User: The target is an HTH dtxR-type domain-containing protein from the Terrabacteria group, possibly just one domain of it: MIKLTPSQEDYLETIYLEAEKNGCAKVTDIAKLLDVKKASVTGALSSLCEKGLINYAPYAPITLTAEGEKEAKKILQRHEVMSVFLKNILHLSEDESTLNACRMEHIMTEEMFSRIKSFSAFIQDYCSKNQDFSRQIENLYK

The starting binder is an antibody Fv: VH: EVQLQESGPSLVKPSQTLSLTCSVTGDSITIGWWNWIRKFPGNKLEYMGYINLYGRIYYNPSLESRISITRDTSKNQYYLQLNSVTTEDTATYFCARISRYGGSSYWGQGTTLTVSS VL: QAVVTQESALTTSPGETVTLTCRSSTGAVTTDNYANWVQEKPDHLFTGLIGGTSNRIPGVPARFSGSLIGDKAALTITGAQTEDEAIYFCALQEGNNLVFGGGTKLTVL

In silico complex, binder last:
């Protein structure tokens, strides 16, 4: 398993999200988003490149490797899975969901996390195809 | 220039919820890390937590059962709630933009909150 | 949790160079602790000086510099001025947490 520092996780996640939005990431945008100097960005990019997680070369766009995309998705999944479950399955408010997601994600095992993800996906798909069931869920939370 | 201003009540009774607002001008709260820090009588600083550019949150474990940090990007504001306060929560509360990795350190003026019957 | 330790008080004179230190109970301070230095003046006026060990915050006078000295973070004031009389806090990043020291009262006589 690839070990990343918290700083490296923030950079990798930011690169991933910028690449999804814009096709690639730019040093200037990363520096602004993470509130760091450009020199710090170039150092972090070199380190991620050495780990095989990004493509980083002079005058070329910054993109993720397949392994980099896989690692970035792992970082993102923890929060997204909990957010989907709380908001879309339990229909909690934004504030209630954010509070509980923060509290829960720190204590959950990987198996629990995986099952919540699978259950959420199943329920969302089923609700999208069955409006009577979707209404029953809404009524359940009244 | 980034400016931060705390607002909220100056007095809260024990067992109630403390609620504070940080109003930010000069930059978007969708950039960087937005923090809450408090200073106790006796000059002790305690880091409370942050909300970052993506809306991700960290809470100091010492407060995790009682604290909530949220934001409203349309108002460029972020918020602190602290439940079940005691007199030990009497402090001056600051919001601050503090870079995790060294880019900025901008603090509000602070707002003093007293927890008293 | 780490305990961050600073000198409780230091005295210097105008024009002198003074160094404040910041030590962690968990081991040597490294660049991975992203040491922060902030100045507090009366009425809770906090001014960020240094972030990320050595990065001077925009607008901060050049006489302030940050570094690692041995196993500690350090704030050096080269050519101290009377307006530098203040309390100086360091903070060390520990994971997602920031751990503040107890502050150093700097007196400039």
């Amino acid at each position: 398993m690839i070990k990343l520092t918290p700083s490296q996780e923030d950079y990798l996640e930011t690169i991933y999200l910028e690449a999804e939005k814009n096709g690639c990431a730019k040093v200037t945008d990363i520096a602004k988003l993470l509130d760091v100097k450009k020199a710090s960005v170039t150092g972090a990019l070199s380190s991620l490149c050495e780990k095989g997680l990004i493509n980083y070369a002079p005058y070329a766009p910054i993109t993720l490797t397949a392994e980099g995309e896989k690692e970035a998705k792992k970082i993102l999944q923890r929060h997204e899975v909990m957010s989907v479950f709380l908001k879309n399955i339990l229909h909690l408010s934004e504030d209630e969901s954010t509070l509980n997601a923060c509290r829960m994600e720190h204590i959950m095992t990987e198996e629990m996390f995986s099952r919540i993800k699978s259950f959420s996906a199943f329920i969302q798909d089923y609700c999208s195809k069955n409006q009577d069931f979707s209404r029953q869920i809404e009524n359940l939370y009244k | 220039e980034v400016q931060l201003q705390e607002s909220g009540p100056s007095l809260v009774k024990p067992s109630q919820t403390l609620s504070l607002t940080c109003s930010v001008t000069g930059d978007s709260i969708t950039i960087g890390w937005w923090n809450w820090i408090r200073k106790f009588p006796g000059n002790k600083l305690e880091y409370m937590g942050y909300i970052n550019l993506y809306g991700r949150i960290y809470y100091n474990p010492s407060l995790e059962s009682r604290i909530s940090i949220t934001r409203d990007t349309s108002k460029n504001q972020y918020y602190l709630q602290l439940n079940s306060v005691t007199t030990e929560d009497t402090a001056t509360y600051f919001c601050a933009r503090i870079s995790r990795y060294g880019g900025s350190s901008y603090w509000g003026q602070g707002t003093t909150l007293t927890v008293s019957s | 949790q780490a305990v961050v330790t600073q000198e409780s008080a230091l005295t210097t004179s105008p024009g002198e160079t003074v160094t404040l230190t910041c030590r962690s109970s968990t081991g040597a301070v490294t660049t991975d602790n992203y040491a922060n230095w902030v100045q507090e003046k009366p009425d809770h006026l906090f001014t960020g000086l240094i972030g990320g060990t050595s990065n001077r915050i925009p607008g901060v006078p050049a006489r302030f510099s940050g570094s690692l000295i041995g196993d500690k973070a350090a704030l050096t004031i080269t050519g101290a001025q009377t307006e530098d009389e203040a309390i100086y806090f360091c903070a060390l990043q520990e994971g997602n947490n920031l751990v503040f020291g107890g502050g150093t009262k700097l007196t400039v006589l």

Where do they meet?

Expert: On a mostly helical face of the target that includes P6 to L17, K32 to L34, the loop from D35 to K37, and C102 and R103. HC and LC mark the binder's heavy and light chains, each numbered sequentially, and residues without a chain label belong to the target. All structures and changes in binding here come from prediction, not measurement.

User: What does HC Y54N do?

Expert: It ranks about level with the starting design, which remains the baseline. In CDR-H2, the tyrosine hydrogen-bonds to T14 and rests against L17, while the shorter asparagine only grazes E13 and L17. The ring's contacts appear dispensable.

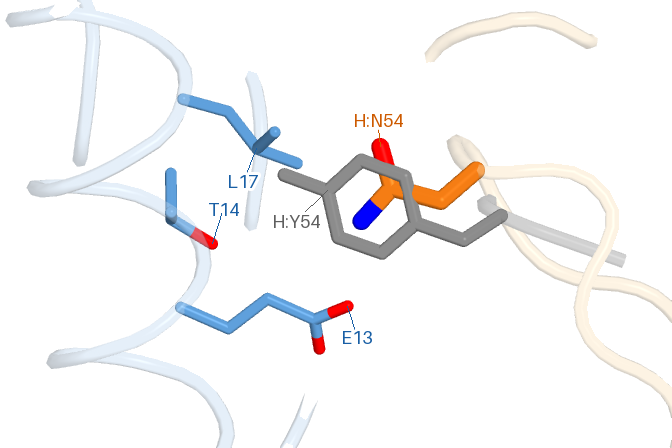
HC Y54N near E13, T14 and L17, with the old side chain gray, the new one orange and target residues blue. Here and below, any dashes link polar atoms that lie close in one sampled model; the description keeps to bonds found in a majority of the models.

User: And HC I31E/G32P, in CDR-H1?

Expert: Predicted affinity falls sharply, so the pair is dropped. HC I31 lies against K32 and L33, and HC G32 forms a backbone hydrogen bond with L33. The variant has no reliable pose. Glutamate removes a hydrophobic side chain, and proline restricts the backbone and lacks an amide hydrogen, so either could be responsible.

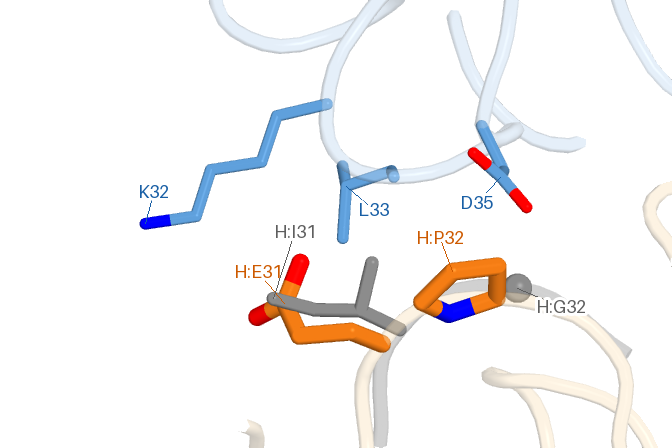
HC I31E/G32P, overlaid on the baseline pose, with K32, L33 and D35.

User: How does HC L53P fare?

Expert: It scores far below the baseline. This CDR-H2 leucine makes a hydrophobic contact with L33, and with proline the model cannot place the binder confidently. Proline probably shortens that reach and may distort the loop.

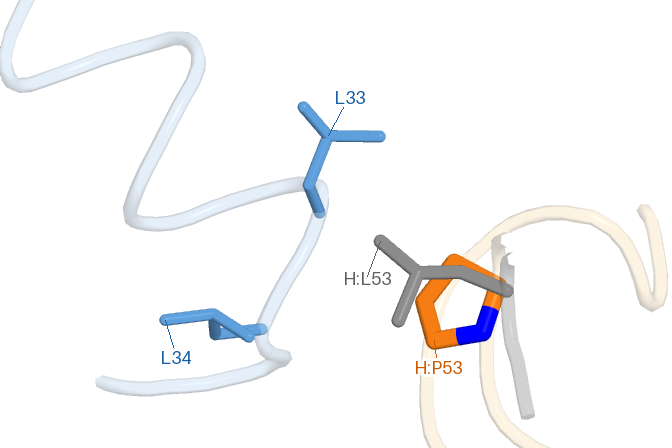
HC L53P beside L33 and L34.

User: What about LC Y34M?

Expert: The variant is much less likely to bind, by the model, and its pose is uncertain. The tyrosine, in CDR-L1, only brushes S7, too little contact to explain so large a loss.

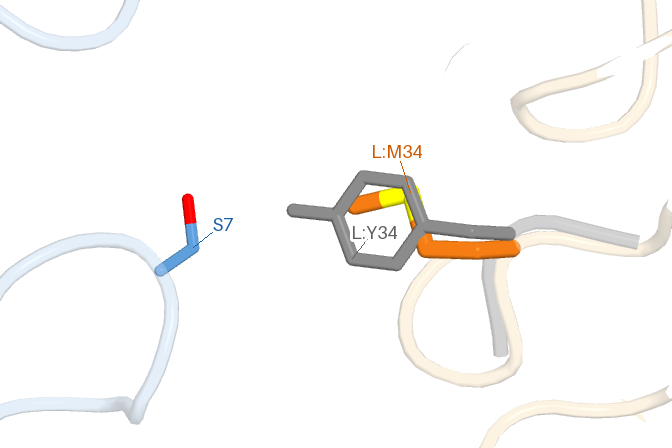
LC Y34M, overlaid on the baseline pose, with S7.

User: And LC I57V?

Expert: It ranks higher and becomes the baseline. Neither residue makes lasting contact with the target from this CDR-L2 position. Elsewhere, HC R56 loses its contact with H79, and HC G103 its backbone hydrogen bond with D35. The contacts do not account for the gain.

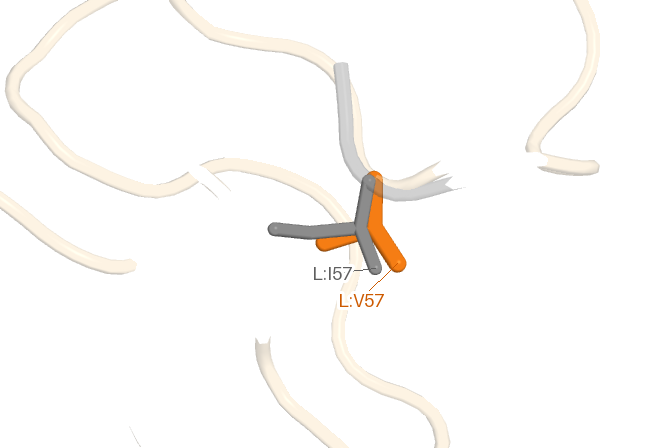
LC I57V, with no target residue close enough to draw.

User: What happens with HC S104E?

Expert: It comes out far behind in the prediction. The CDR-H3 serine hydrogen-bonds to D35, whereas glutamate leaves no trustworthy pose. A likely reason is that a small hydrogen-bond donor gives way to a longer, negative side chain facing another acid.

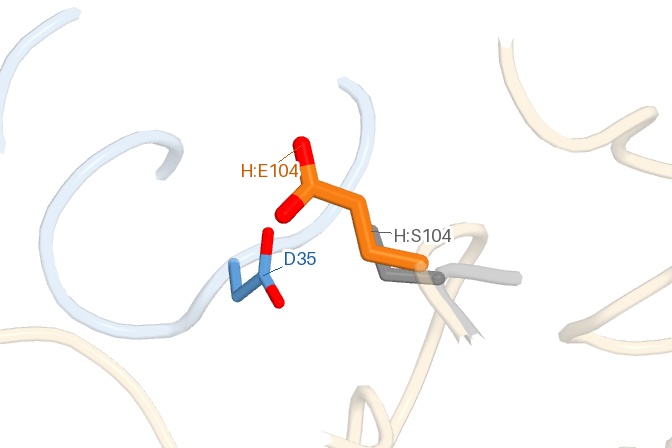
HC S104E beside D35.

User: How about HC W33F with LC L98Y?

Expert: Together they score below the baseline and are set aside. The CDR-H1 tryptophan lies against D10 and L34, which the smaller phenylalanine only skims. LC position 98, in CDR-L3, has no consistent target contact with either residue. This variant cannot show which replacement is costly.

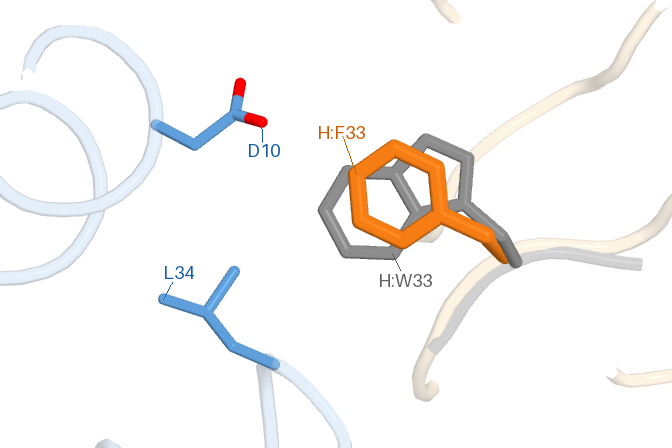
HC W33F with D10 and L34.

User: What does HC I31D give?

Expert: A steep fall in predicted affinity. Isoleucine's contacts with K32 and L33 give way to an unresolved pose. Aspartate might in principle pair with the lysine, but hydrophobic contact seems to matter more here.

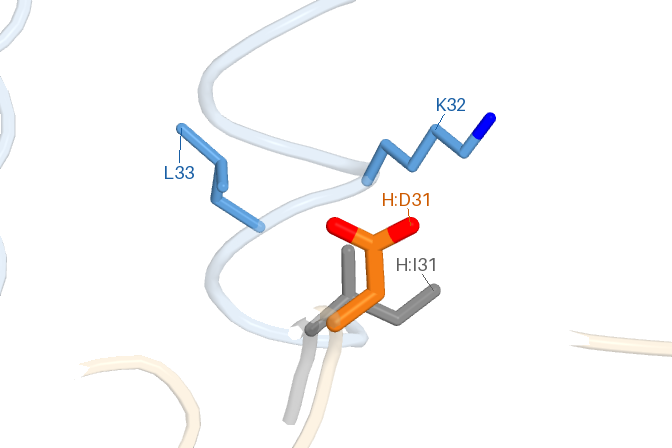
HC I31D, overlaid on the baseline pose, with K32 and L33.

User: And HC I31E alone?

Expert: It ranks far lower too, again without a dependable pose. Extra length does not rescue an acid beside K32 and L33. This replacement could therefore account for the earlier HC I31E/G32P result, leaving the proline's own effect unknown.

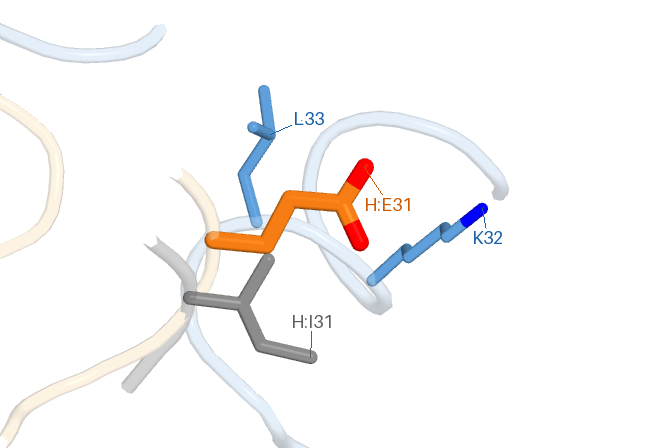
HC I31E with K32 and L33.

User: What about LC N96R, in CDR-L3?

Expert: Predicted affinity rises, and this variant is the new baseline. Asparagine only grazes H106, but arginine lies against P6 and forms salt bridges with E9 and D10. Its length and positive charge plausibly suit this acidic stretch of helix. HC R56 also regains its contact with H79.

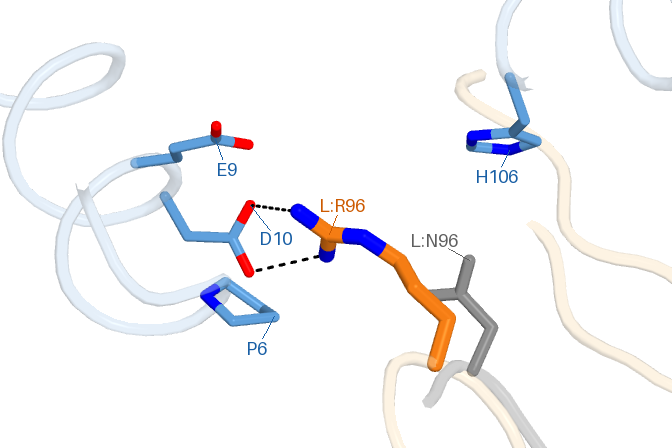
LC N96R with P6, E9, D10 and H106.

User: How does HC Y59L do?

Expert: It scores about the same, so the baseline stands. The CDR-H2 tyrosine rests on L99 and C102, while leucine makes only glancing contact with L99 and R103. HC I67 gains a backbone hydrogen bond to R103, which might offset the loss.

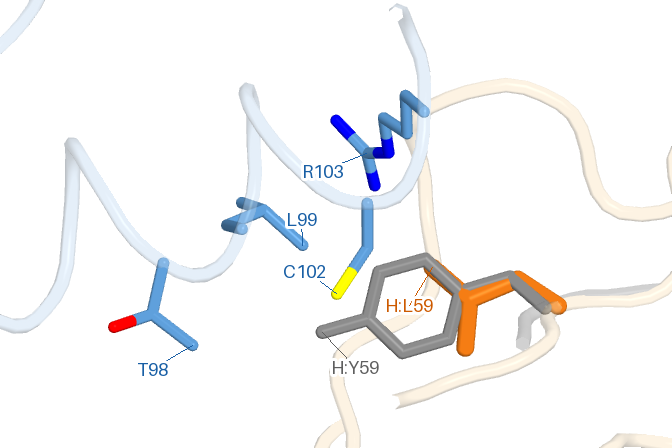
HC Y59L near T98, L99, C102 and R103.

User: And HC Y59V?

Expert: Predicted affinity is essentially unchanged, and tyrosine stays. Valine just brushes L99 and loses C102, with no new bond elsewhere. The simpler reading of both variants is that this ring contributes little.

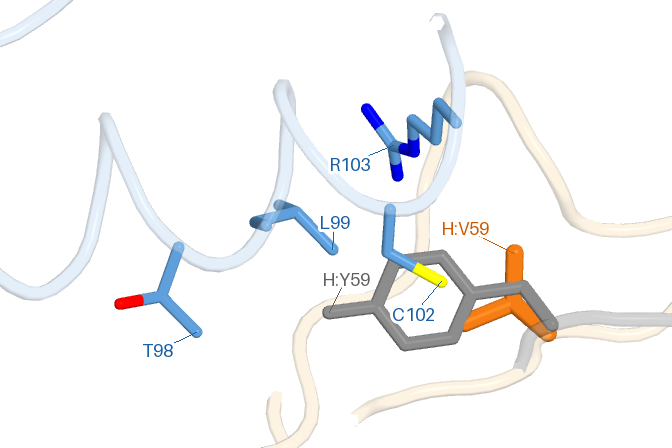
HC Y59V near T98, L99, C102 and R103.

User: What comes of HC Y54F with LC Y34M?

Expert: The pair ranks lower and is not kept. Phenylalanine retains contact with E13 and L17 and adds D10, but lacks the hydroxyl that bonds to T14. Methionine loses the light touch on S7. Although HC Y101 gains contact with V36, LC R96 loses P6 and its salt bridges to E9 and D10, which may explain the decline. Earlier variants cast more suspicion on LC Y34M, but this one does not separate the replacements.

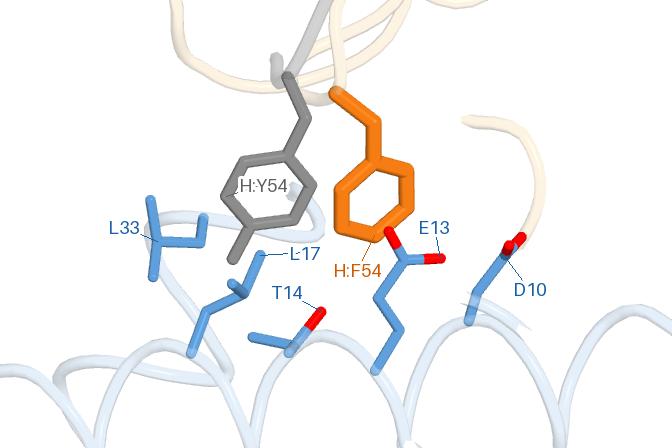
HC Y54F with D10, E13, T14, L17 and L33.

User: And HC R56Y?

Expert: By the model, it is far less likely to bind. The CDR-H2 arginine forms a salt bridge with E13 and a hydrogen bond with H79. Tyrosine still touches both and hydrogen-bonds to E13, and HC Y58 gains contact with H106. A neutral hydrogen bond appears to be a poor substitute for the charge pair.

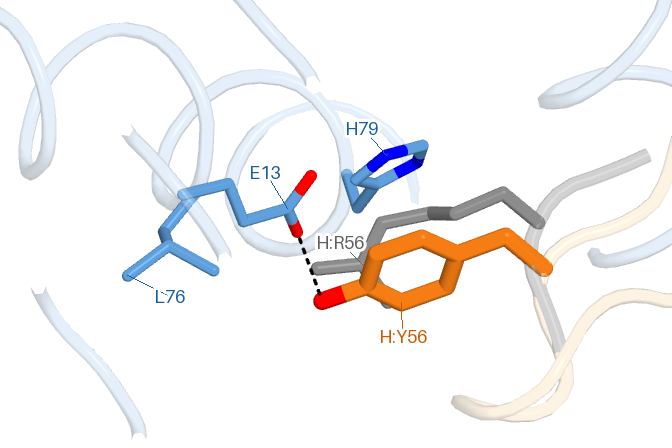
HC R56Y with E13, L76 and H79.

User: What about HC G102R with LC R96M?

Expert: That variant scores far below the baseline, and no convincing pose emerges. Methionine cannot make the salt bridges of LC R96 to E9 and D10. In CDR-H3, arginine may crowd a spot where glycine just brushes D35 and V36. Either or both could cause the fall.

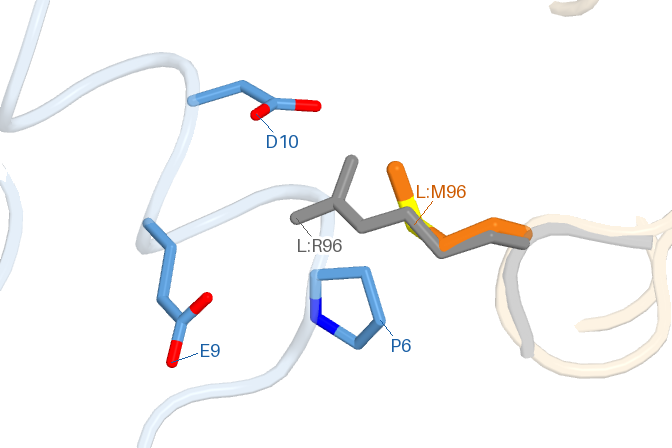
LC R96M, overlaid on the baseline pose, with P6, E9 and D10.

User: How does HC G32S/W33F fare?

Expert: It comes out ahead in the prediction and becomes the baseline. Serine keeps the backbone hydrogen bond with L33 and adds close contact and a hydrogen bond with D35. Phenylalanine again meets D10 and L34 more lightly than tryptophan, and HC Y54 loses its bond to T14. The new bond to D35 is a plausible source of the gain, but neither replacement is tested alone.

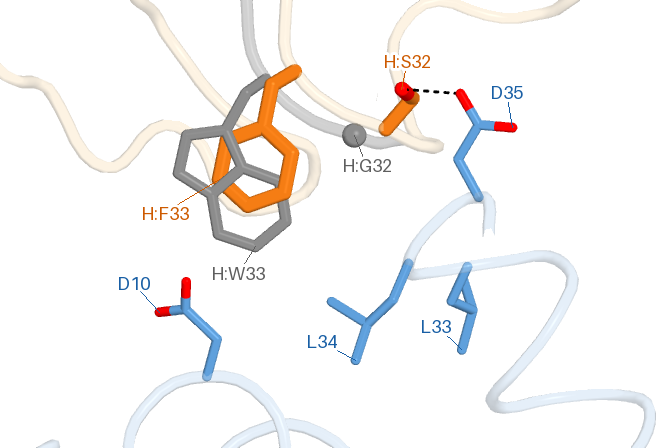
HC G32S/W33F with D10, L33, L34 and D35.

User: And HC F33Y/R100P?

Expert: It ranks about even, and the baseline is retained. Tyrosine adds a hydrogen bond to D10 and sits more firmly against L34, while HC position 100, in CDR-H3, stays clear of the target with either residue. Elsewhere, HC R56 bonds to H79, HC S99 bonds to the backbone of L34 and HC I57 touches T98, but LC R96 loses its hydrogen bond to the backbone of P6. The added contacts bring no net predicted benefit.

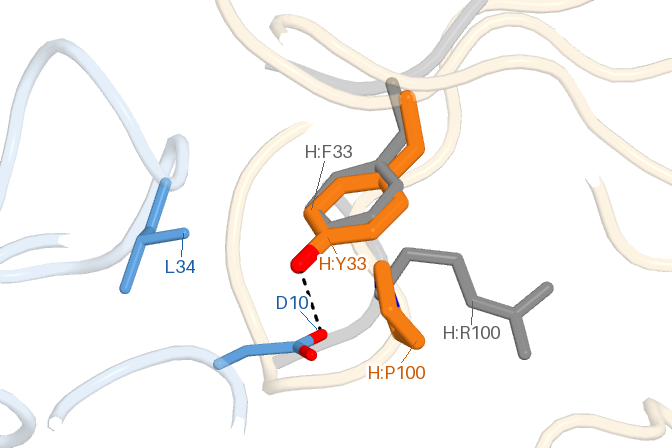
HC F33Y/R100P with D10 and L34.

User: Which design is best overall?

Expert: The one carrying LC I57V/N96R and HC G32S/W33F, which ranks far above the start and has a confidently predicted interface: VH: EVQLQESGPSLVKPSQTLSLTCSVTGDSITISFWNWIRKFPGNKLEYMGYINLYGRIYYNPSLESRISITRDTSKNQYYLQLNSVTTEDTATYFCARISRYGGSSYWGQGTTLTVSS VL: QAVVTQESALTTSPGETVTLTCRSSTGAVTTDNYANWVQEKPDHLFTGLIGGTSNRVPGVPARFSGSLIGDKAALTITGAQTEDEAIYFCALQEGRNLVFGGGTKLTVL

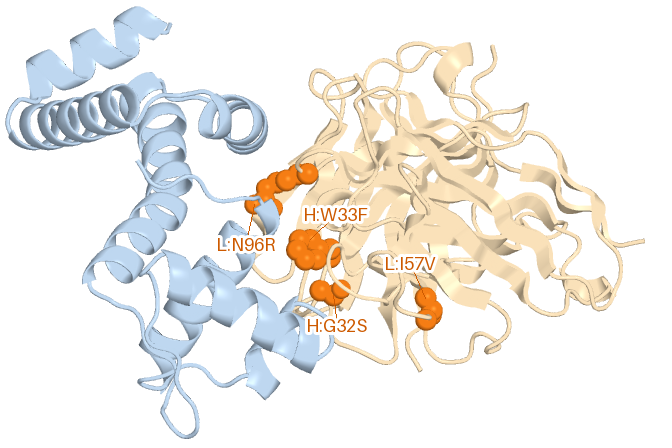
The whole final complex, with the target pale blue, the binder pale orange and side chains that differ from the start as orange spheres.

User: What does this target want from a binder?

Expert: The predictions favor positive charge along its acidic helix, with LC R96 pairing with E9 and D10, and HC R56 with E13. Around D35 they favor small hydrogen-bond donors, HC S32 and HC S104, alongside the salt bridge from HC R97. L33 suits hydrophobic side chains at HC 31 and HC 53, plus a backbone bond from HC 32.

Tyrosines complete the modelled interface: LC Y34 hydrogen-bonds to S7, and HC Y101 to D10 and the backbone of P6, though HC Y101, like HC R97, is never varied. HC 54 and HC 59 tolerate the smaller residues tried, and the best design makes do with phenylalanine at HC 33.

The predictions argue against acids at HC 31 or HC 104, proline at HC 53, methionine at LC 34, and giving up the arginines that face the acidic helix.